The target was a LysM domain-containing protein from Micrococcales. Its site was a surface of helices and adjoining loops, where aromatic side chains and prolines lay among charged residues.

Target sequence: MHPPAPVARLVTGPSAPASTEVVVHRGDSLWTIARRDLGPGATDTEVAAAWPHWYAANRDVIGPDPDLLRPGQRLRAPVGAHP

Starting antibody Fv: VH: DVQLQESGPSLVKPSQTLSLTCSVTGDSISSGHWSWIRKFPGNRLEYMGYVTSEGSPLYNPSLKSRISITRDTSKNQYYLDLNSVTTEDTATYYCANLLKGYWGQGTLVTVSA VL: DIVLTQSPATLSVTPGNSVSLSCRASQSVIVMLHWYQQKSHESPRLLIKYADTLASGIPSRFSGSGSGTDFTLSINSVETEDFGMYFCQQLIGASRTFGGGTKLEIK

Folding the sequences together gives this model.
């Protein structure tokens, strides 16, 4: 009997518990998703810096045009890259 | 088809404000990000800033104290104001939507006494 | 500011030959890099989005590659209409810096 993986791979879902998964809703853009992730105090400068990392992390799901999100897509929050 | 057209003065005196209009047809400026870019003599391009789909401006930090980008969605136009110009602001000014690949034809603005 | 360095400054080529243009960033721009062409008396034309995605209406002889700091625009079998200036632009920093350009000219 194998113990479950410590990363939450248990469900039909999961998404790793080390990363946040966001479901695209109608009307969402990477801008609005990044703003929500940053929270209500986020400046437009902070959102502008953040949304490209959302695209880079999810290019395989989103495809070649970051403006073409489809409702129901599941996006991973960008993981901080610490050099 | 989408068209962007710059309009405004071709000559501005030092210390004055340079004001330009971008008129957009074929798409709504309420959608996407709408930019101003300039090209100096010698082929150097500089990104100046943009207005977001929510109407908020974001500026190149090098211009932050002198630049204003605003819009009027009822006219489908957006605007550039650049204060306190010097001869070093002489350039061809373009309006653009960089993500969609739309560019105006450009308008040369000369700053001269 | 993120500085983009394009090389060479000028590239002379006989039509039919292939070329590669370089753009190097002073720090990572991930894949947030566009390539533009600008011919004399024209506005810039978007060629490549996000390092490697061909823009709509651009011939397939153009391609882009790279990520992070080192990017390449390739033109397979240069045609006479391809001569002009080529610029890269980063879209991650607020300055959204352009490179200094590469002039592609007939040999």
């Amino acid at each position: 009997m194998h113990p479950p993986a410590p990363v939450a791979r248990l469900v039909t879902g999961p998404s790793a518990p080390a990363s946040t998964e966001v479901v695209v809703h109608r009307g969402d853009s990477l801008w609005t998703i990044a703003r929500r992730d940053l929270g209500p105090g986020a400046t437009d400068t902070e959102v502008a810096a953040a949304w490209p990392h959302w695209y880079a992390a999810n290019r395989d799901v989103i495809g070649p045009d970051p403006d073409l999100l489809r409702p129901g897509q599941r996006l991973r929050a960008p993981v901080g890259a610490h050099p | 088809d989408v068209q962007l057209q710059e309009s405004g003065p071709s000559l501005v005196k030092p210390s004055q404000t340079l004001s330009l209009t971008c008129s957009v047809t074929g798409d709504s400026i309420s959608s996407g990000h709408w930019s101003w870019i300039r090209k100096f003599p010698g082929n150097r391009l500089e990104y100046m800033g943009y207005v977001t789909s929510e109407g908020s401006p974001l500026y190149n930090p090098s211009l932050k104290s002198r630049i204003s980008i605003t819009r009027d969605t009822s006219k489908n136009q957006y605007y550039l104001d650049l204060n306190s110009v010097t001869t070093e602001d002489t350039a061809t000014y373009y309006c653009a939507n960089l993500l969609k690949g739309y560019w105006g034809q450009g308008t040369l603005v000369t700053v001269s006494a | 500011d993120i500085v983009l360095t394009q090389s060479p400054a000028t590239l002379s080529v006989t039509p039919g030959n292939s070329v590669s243009l370089s753009c190097r960033a002073s720090q990572s721009v991930i894949v947030m890099l566009h390539w533009y062409q600008q011919k004399s008396h024209e506005s810039p034309r978007l060629l490549i989005k996000y390092a490697d995605t061909l823009a709509s209406g651009i011939p397939s002889r153009f391609s882009g590659s790279g990520s992070g700091t080192d990017f390449t625009l390739s033109i397979n079998s240069v045609e006479t209409e391809d001569f002009g200036m080529y610029f890269c632009q980063q879209l991650i920093g607020a300055s959204r810096t352009f490179g200094g350009g590469t002039k592609l000219e007939i040999k």

Every structure and outcome here was predicted by computation, and none was measured in an experiment. Antibody residues carry H: for the heavy chain or L: for the light chain, numbered sequentially along each. Residues without a prefix belong to the target.

At the start, H:H33, H:T52 and H:L58 gathered around W31, while H:S56 and H:L58 met D44. On the light chain, L:I30 lay against H53, L:M32 against W51 and P52, and L:Y50 against Y55 and P66. L:Y50, L:D52 and L:T53 made polar contacts with R59. Each variant was built from and compared with the baseline, meaning the best design up to that point.

Variant 1 changed L to H at position H:99 in CDR-H3, where the leucine only grazed D67. The mutation was predicted to be advantageous and entered the baseline. The histidine rested against W51, and its flat, polar ring may have suited a spot between a tryptophan and an aspartate better than a branched hydrocarbon did.

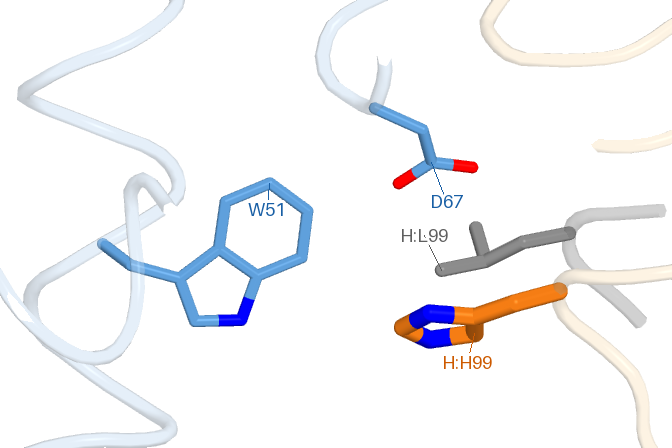
L to H at position H:99 beside W51 and D67, with the old side chain gray, the new one orange and target residues blue. Each close-up shows one of several predicted models, with close polar atoms joined by dashes; some don't hold up in repeat predictions, and the text doesn't count them.

Variant 2 changed I to W at position L:30 in CDR-L1, where the isoleucine lay against P52 and H53. This was predicted to be severely damaging, and the baseline stood. The antibody could not be placed reliably on the target, so crowding by the large indole was only a possible explanation.

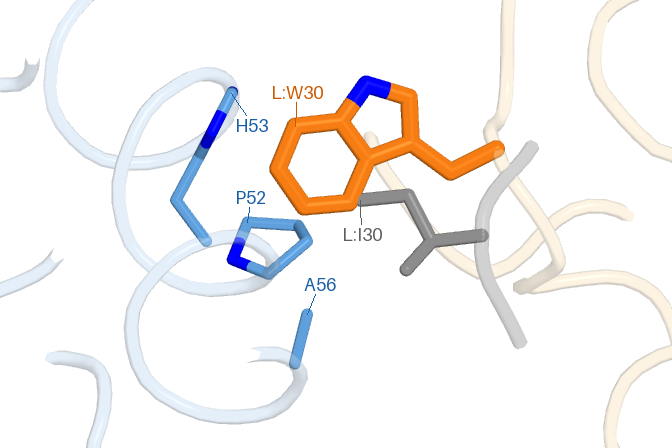
I to W at position L:30, with P52, H53 and A56.

In CDR-H2, variant 3 changed Y to S at position H:50, removing a ring that brushed W31 and A48. Predicted to be advantageous, it became the baseline. The serine made no lasting target contact, but H:E54 gained a hydrogen bond to W31, H:L58 met A48, and L:G93 formed a backbone-to-backbone hydrogen bond with A48. In this setting, the smaller residue probably let the surrounding loops settle differently.

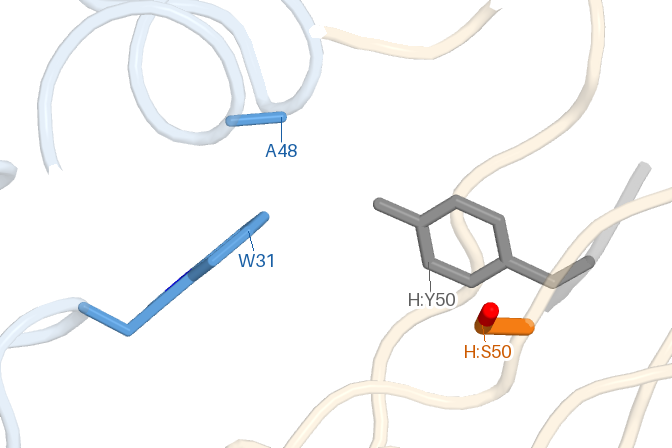
Y to S at position H:50, with W31 and A48.

Variant 4 paired S to N at position H:53 in CDR-H2 with R to Y at position L:96 in CDR-L3. The serine had skimmed S29 and W31, and the arginine W51. The pair was predicted to be tolerated, with no real gain, and was not kept. The asparagine hydrogen-bonded to S29, the tyrosine found no stable partner, and H:E54 lost its bond to W31. Gain and loss may have cancelled.

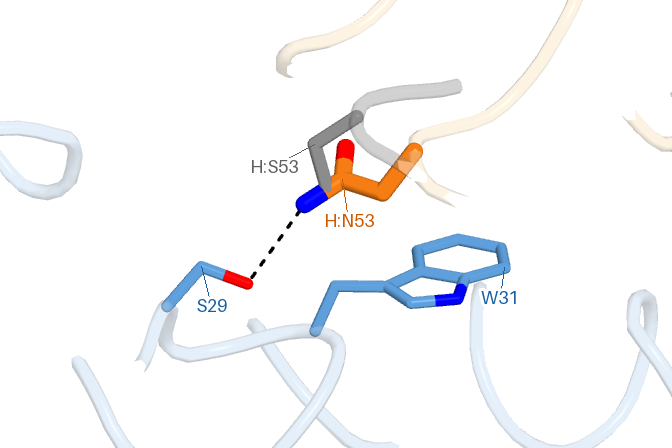
S to N at position H:53, with S29 and W31.

Variant 5 changed G to A at position H:55, a CDR-H2 glycine with no consistent target contact. The predicted effect was strongly damaging, so the baseline remained. The new methyl group pressed against W31, while H:H33 and H:T52 lost their packing there and H:E54 lost its hydrogen bond. The alanine seemed to reseat the heavy chain at a cost that nothing in this variant offset.

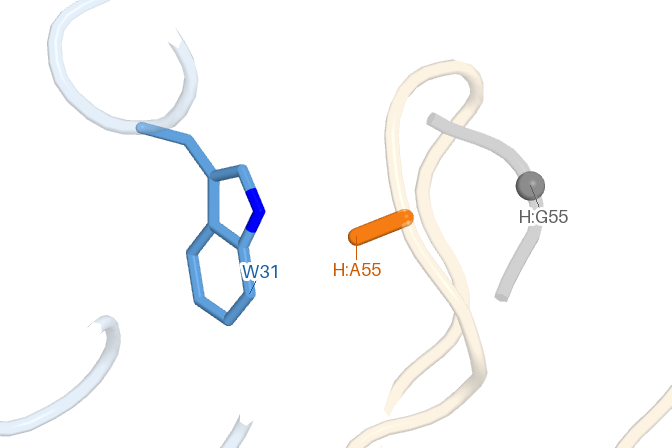
G to A at position H:55 near W31, with the old binder laid onto the new pose.

Variant 6 combined I to R at position L:30 with D to N at position L:52 in CDR-L2. The isoleucine had covered P52 and H53, and the aspartate had formed a salt bridge with R59. Together they were predicted to be severely damaging and were dropped. No dependable model of the complex emerged. Adding charge at a packing position and removing it opposite R59 were both plausible causes.

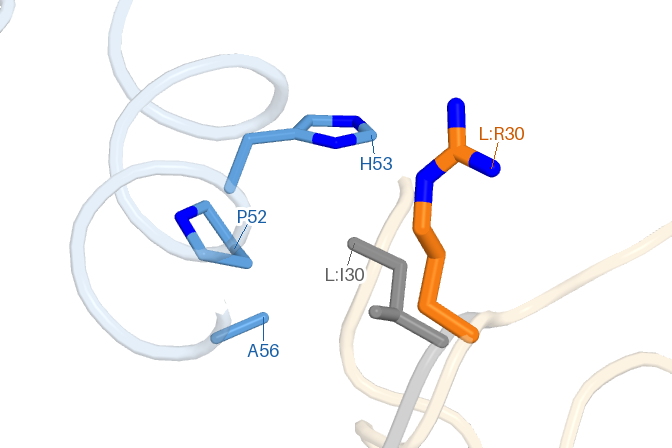
I to R at position L:30, laid onto the earlier design's pose, with P52, H53 and A56.

Variant 7 brought together G to A at position H:55, K to R at position H:100 in CDR-H3, and R to Y at position L:96. The glycine had no regular partner, the lysine lightly touched D65 and D67, and the arginine grazed W51. This combination was predicted to be advantageous, and all three mutations were carried forward.

H:R100 formed a salt bridge with D65, while L:Y96 only brushed W51. H:A55 and H:L58 now lay against W31 in place of H:H33 and H:T52, and H:E54 moved its hydrogen bond from W31 to S29. The salt bridge may have supported the new arrangement, although its share was not isolated. A mutation that was damaging alone could thus belong to an advantageous set.

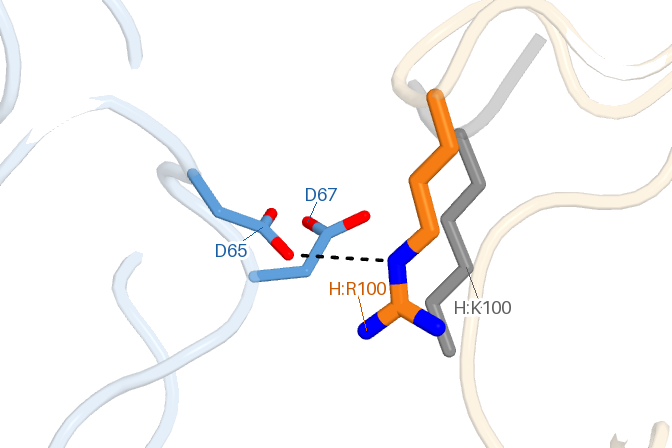
K to R at position H:100, with D65 and D67.

Variant 8 changed S to Y at position H:50, where the serine had no lasting contact. Restoring the original residue was predicted to be tolerated, making little difference, and the baseline kept serine. The ring again skimmed W31 and A48. The earlier benefit of serine apparently depended on surroundings that had since changed.

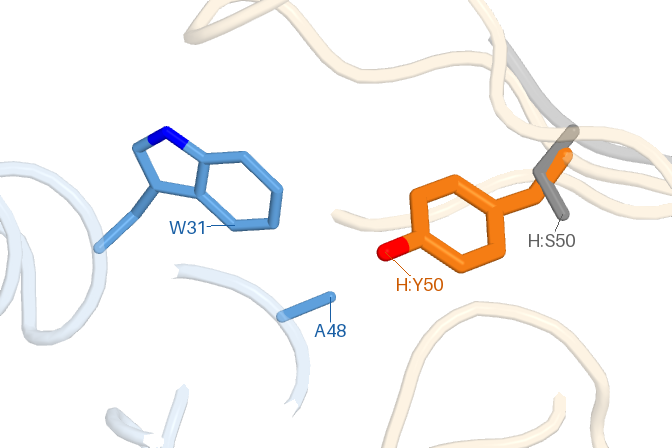
S to Y at position H:50, with W31 and A48.

Variant 9 changed H to L at position H:99. By now the histidine lay against both W51 and D67 and hydrogen-bonded to D67. The reversal was predicted to be damaging and was set aside. Leucine still reached W51 but lost D67, suggesting that nonpolar packing alone was not enough here.

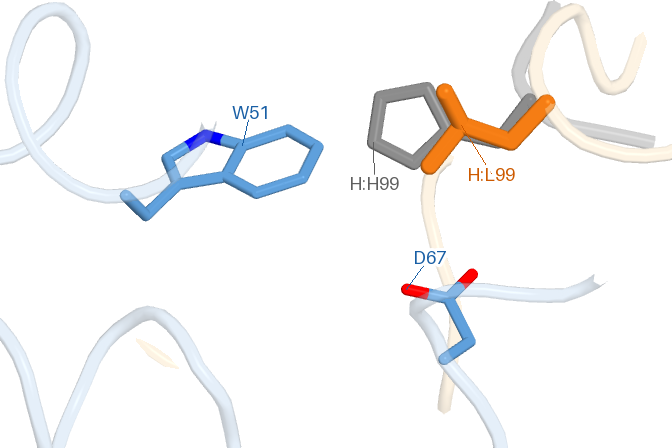
H to L at position H:99, with W51 and D67.

Variant 10 changed E to I at position H:54, L to A at position H:58, and H to D at position H:99. In CDR-H2, the glutamate had bonded to S29 and, like the leucine, touched W31. The histidine had spanned W51 and D67. The set was predicted to be heavily damaging and was discarded. Its binding arrangement was uncertain. Thinner packing at W31 or repulsion between the new aspartate and D67 could have contributed.

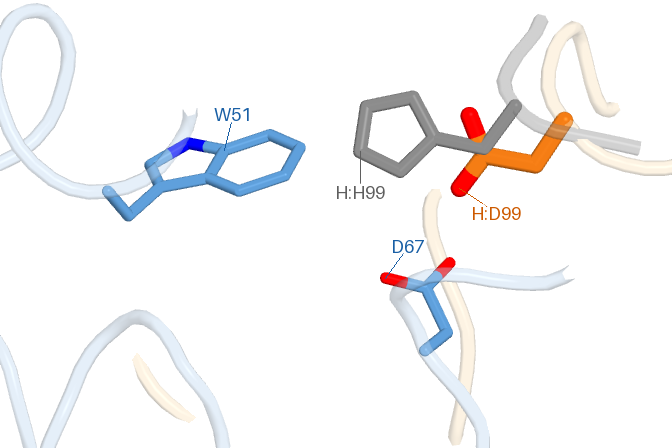
H to D at position H:99, laid onto the earlier design's pose, with W51 and D67.

Variant 11 changed H to Q at position H:99, again replacing the ring that met W51 and D67. Glutamine was predicted to be severely damaging, and histidine stayed. Although an amide can form hydrogen bonds, this one held no stable contact with the target. Its flexible chain may have been a poor substitute for a rigid ring.

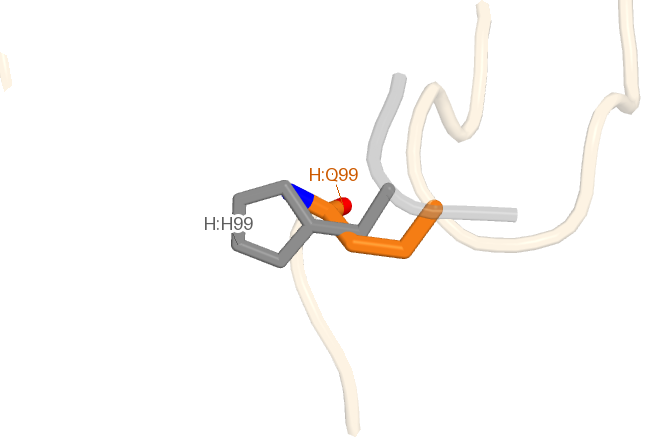
H to Q at position H:99, with the old binder laid onto the new pose.

Variant 12 joined L to N at position H:98 in CDR-H3 with Y to W at position L:50 in CDR-L2. The leucine had no persistent target contact, whereas the tyrosine lay against Y55 and P66 and made a backbone hydrogen bond to R59. The pair was predicted to be advantageous and formed the new baseline. L:W50 kept the tyrosine's contacts and added a hydrogen bond to the backbone of P64, while H:N98 remained unengaged. That bond was a plausible source of the gain, but an effect of the asparagine on its own loop could not be excluded.

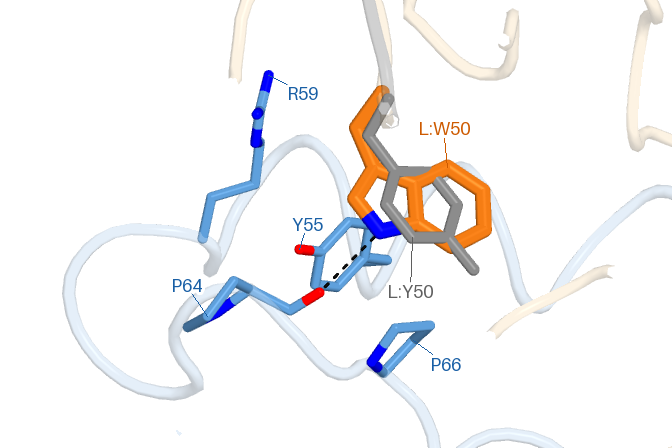
Y to W at position L:50, with Y55, R59, P64 and P66.

Variant 13 changed H to N at position H:99, where histidine still touched W51 and bonded to D67. The mutation was predicted to be damaging and was not adopted. Asparagine preserved the hydrogen bond but gave up the packing, so the polar contact alone also seemed insufficient.

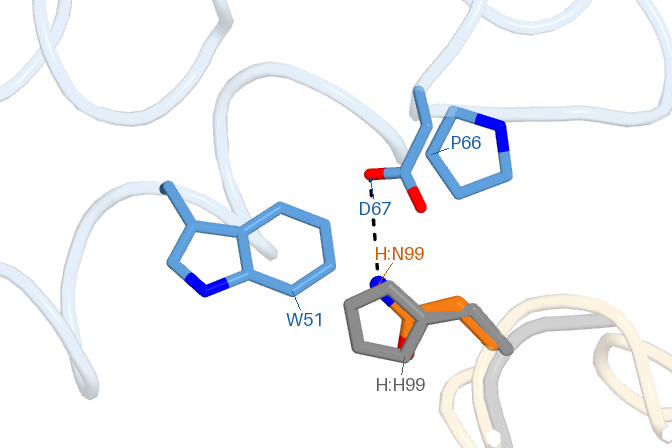
H to N at position H:99, with W51, P66 and D67.

Variant 14 changed L to M at position H:58, where leucine leaned on W31. Methionine was predicted to be tolerated, roughly matching the baseline, which kept leucine. The new side chain lay against D44 and A48 instead, apparently trading one packing contact for others of similar worth.

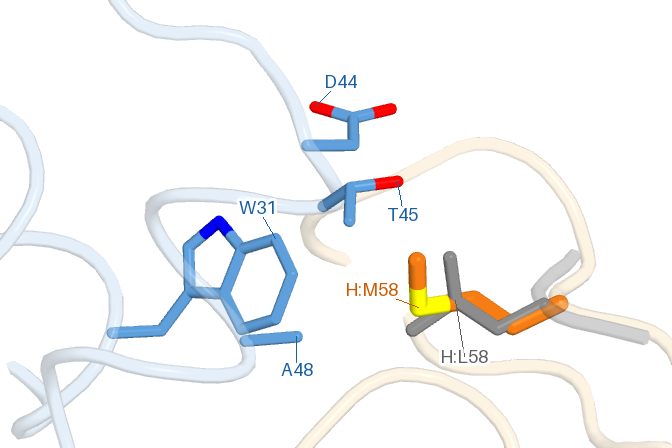
L to M at position H:58, with W31, D44, T45 and A48.

Variant 15 changed E to A at position H:54 and, in CDR-L3, I to T at position L:92 and G to N at position L:93. The glutamate had engaged S29 and W31, the isoleucine had covered P52, and the glycine's backbone had bonded to that of A48. The predicted result was strongly damaging, and none was kept. Only glancing contacts remained: H:A54 with W31 and T32, L:T92 with A48, A49 and P52, and L:N93 with A48. Loosening both loops at once probably explained the loss.

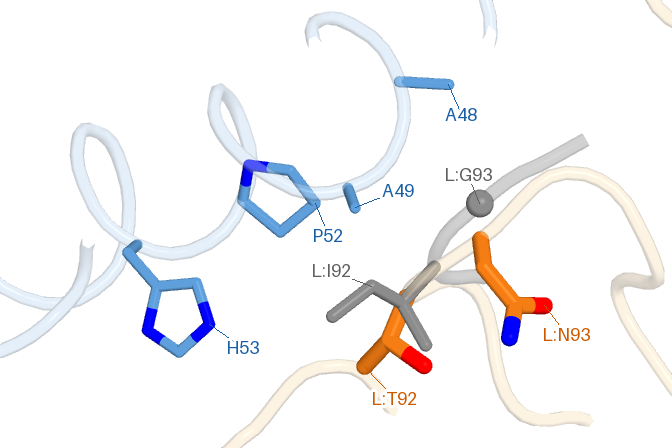
I to T at position L:92 and G to N at position L:93, with A48, A49, P52 and H53.

Variant 16 changed H to K at position H:99, the partner of W51 and D67. Lysine was predicted to be damaging, leaving the baseline as it was. Yet it lay against W51 and formed a salt bridge with D67, so the contacts did not explain the result. Burying a charge or ordering a long chain may have carried a cost.

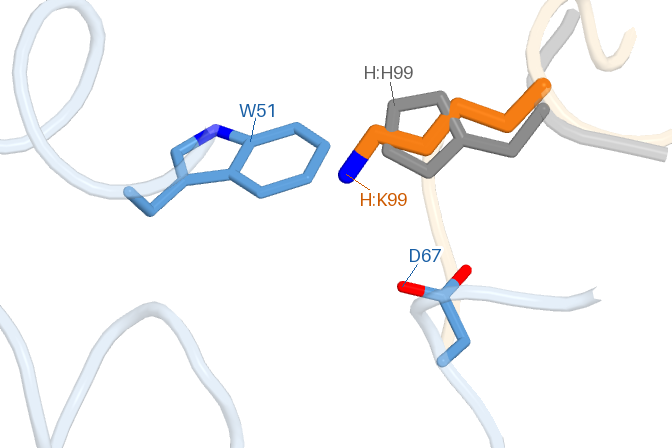
H to K at position H:99, with W51 and D67.

Variant 17 combined E to Q at position H:54, D to H at position L:52, and Y to A at position L:96. The glutamate had contacted S29 and W31, the aspartate had paired with R59, and the tyrosine had grazed W51. Predicted to be severely damaging, the set was dropped. H:Q54 kept W31 but lost S29, L:H52 offered R59 a hydrogen bond in place of the salt bridge, and L:A96 had no lasting contact. Elsewhere, L:V31 left A56, and the bonds from L:W50 to P64 and L:G93 to A48 disappeared. The spread of losses suggested a shifted interface, with no single mutation identifiable as the cause.

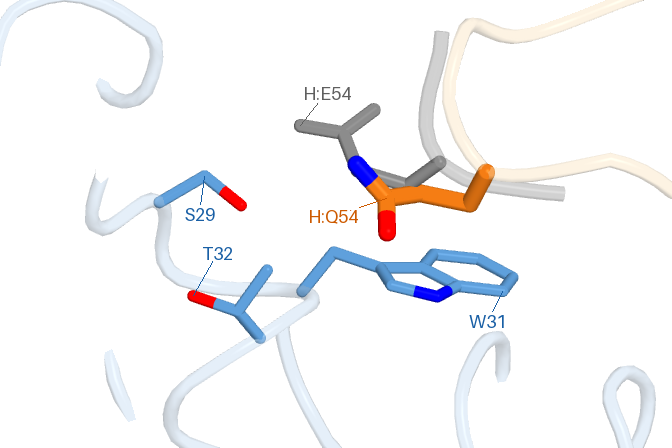
E to Q at position H:54, with S29, W31 and T32.

Variant 18 changed H to R at position H:99, replacing the imidazole beside W51 and D67. This was predicted to be damaging, and histidine was retained. Like lysine, arginine touched W51 and formed a salt bridge with D67, but L:V31 lost contact with A56. The longer side chain may have nudged the antibody out of position.

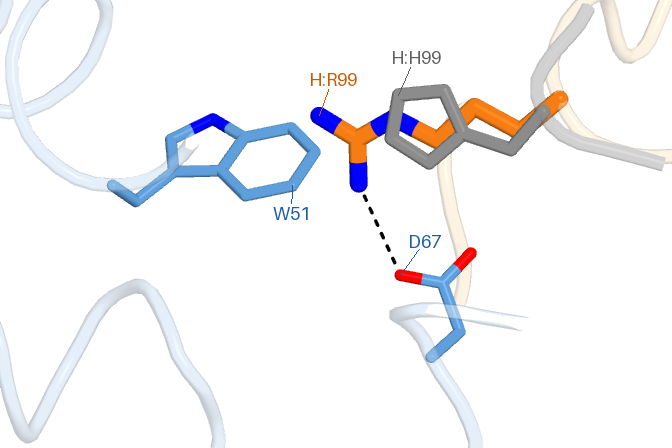
H to R at position H:99, with W51 and D67.

The best design overall was variant 12, predicted to be far more favorable than the start, with a confidently modelled interface. It carried H:S50, H:A55, H:N98, H:H99, H:R100, L:W50 and L:Y96.

Final sequences: VH: DVQLQESGPSLVKPSQTLSLTCSVTGDSISSGHWSWIRKFPGNRLEYMGSVTSEASPLYNPSLKSRISITRDTSKNQYYLDLNSVTTEDTATYYCANNHRGYWGQGTLVTVSA VL: DIVLTQSPATLSVTPGNSVSLSCRASQSVIVMLHWYQQKSHESPRLLIKWADTLASGIPSRFSGSGSGTDFTLSINSVETEDFGMYFCQQLIGASYTFGGGTKLEIK

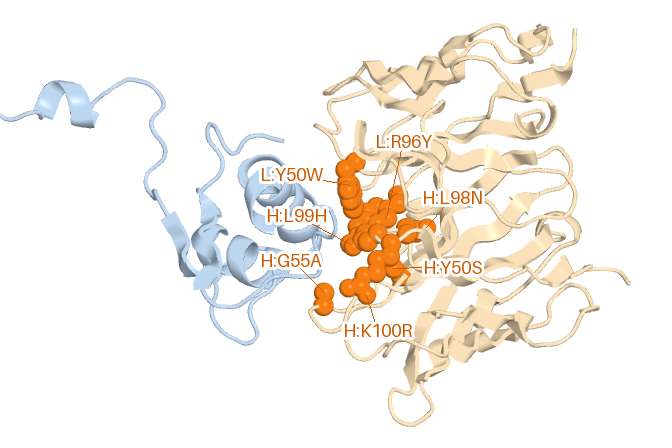
The whole final complex, with the target pale blue, the binder pale orange and side chains that differ from the start as orange spheres.

Against this target, the predictions most clearly favored histidine at H:99, a compact ring that both packed against W51 and hydrogen-bonded to D67. Beside it, the preferred design had arginine at H:100 for D65. Around W31 it used glutamate at H:54, which also bonded to S29, alanine at H:55, and a medium-sized nonpolar residue at H:58, where leucine and methionine served about equally. H:50 accepted serine or tyrosine once that arrangement was in place.

On the light chain, the predictions favored nonpolar side chains at L:30, L:31, L:32 and L:92 along the helix from W51 to A56, with glycine at L:93 against the backbone of A48. Tryptophan at L:50 served Y55, P64 and P66, while aspartate at L:52 and threonine at L:53 held R59. Most of these light-chain preferences rested on modelled contacts or grouped mutations.

The predictions argued against L, N, K, R and especially Q at H:99, against tryptophan at L:30, and against alanine at H:55 without its accompanying mutations. They also disfavored every combination that removed the acidic side chain at H:54 or L:52.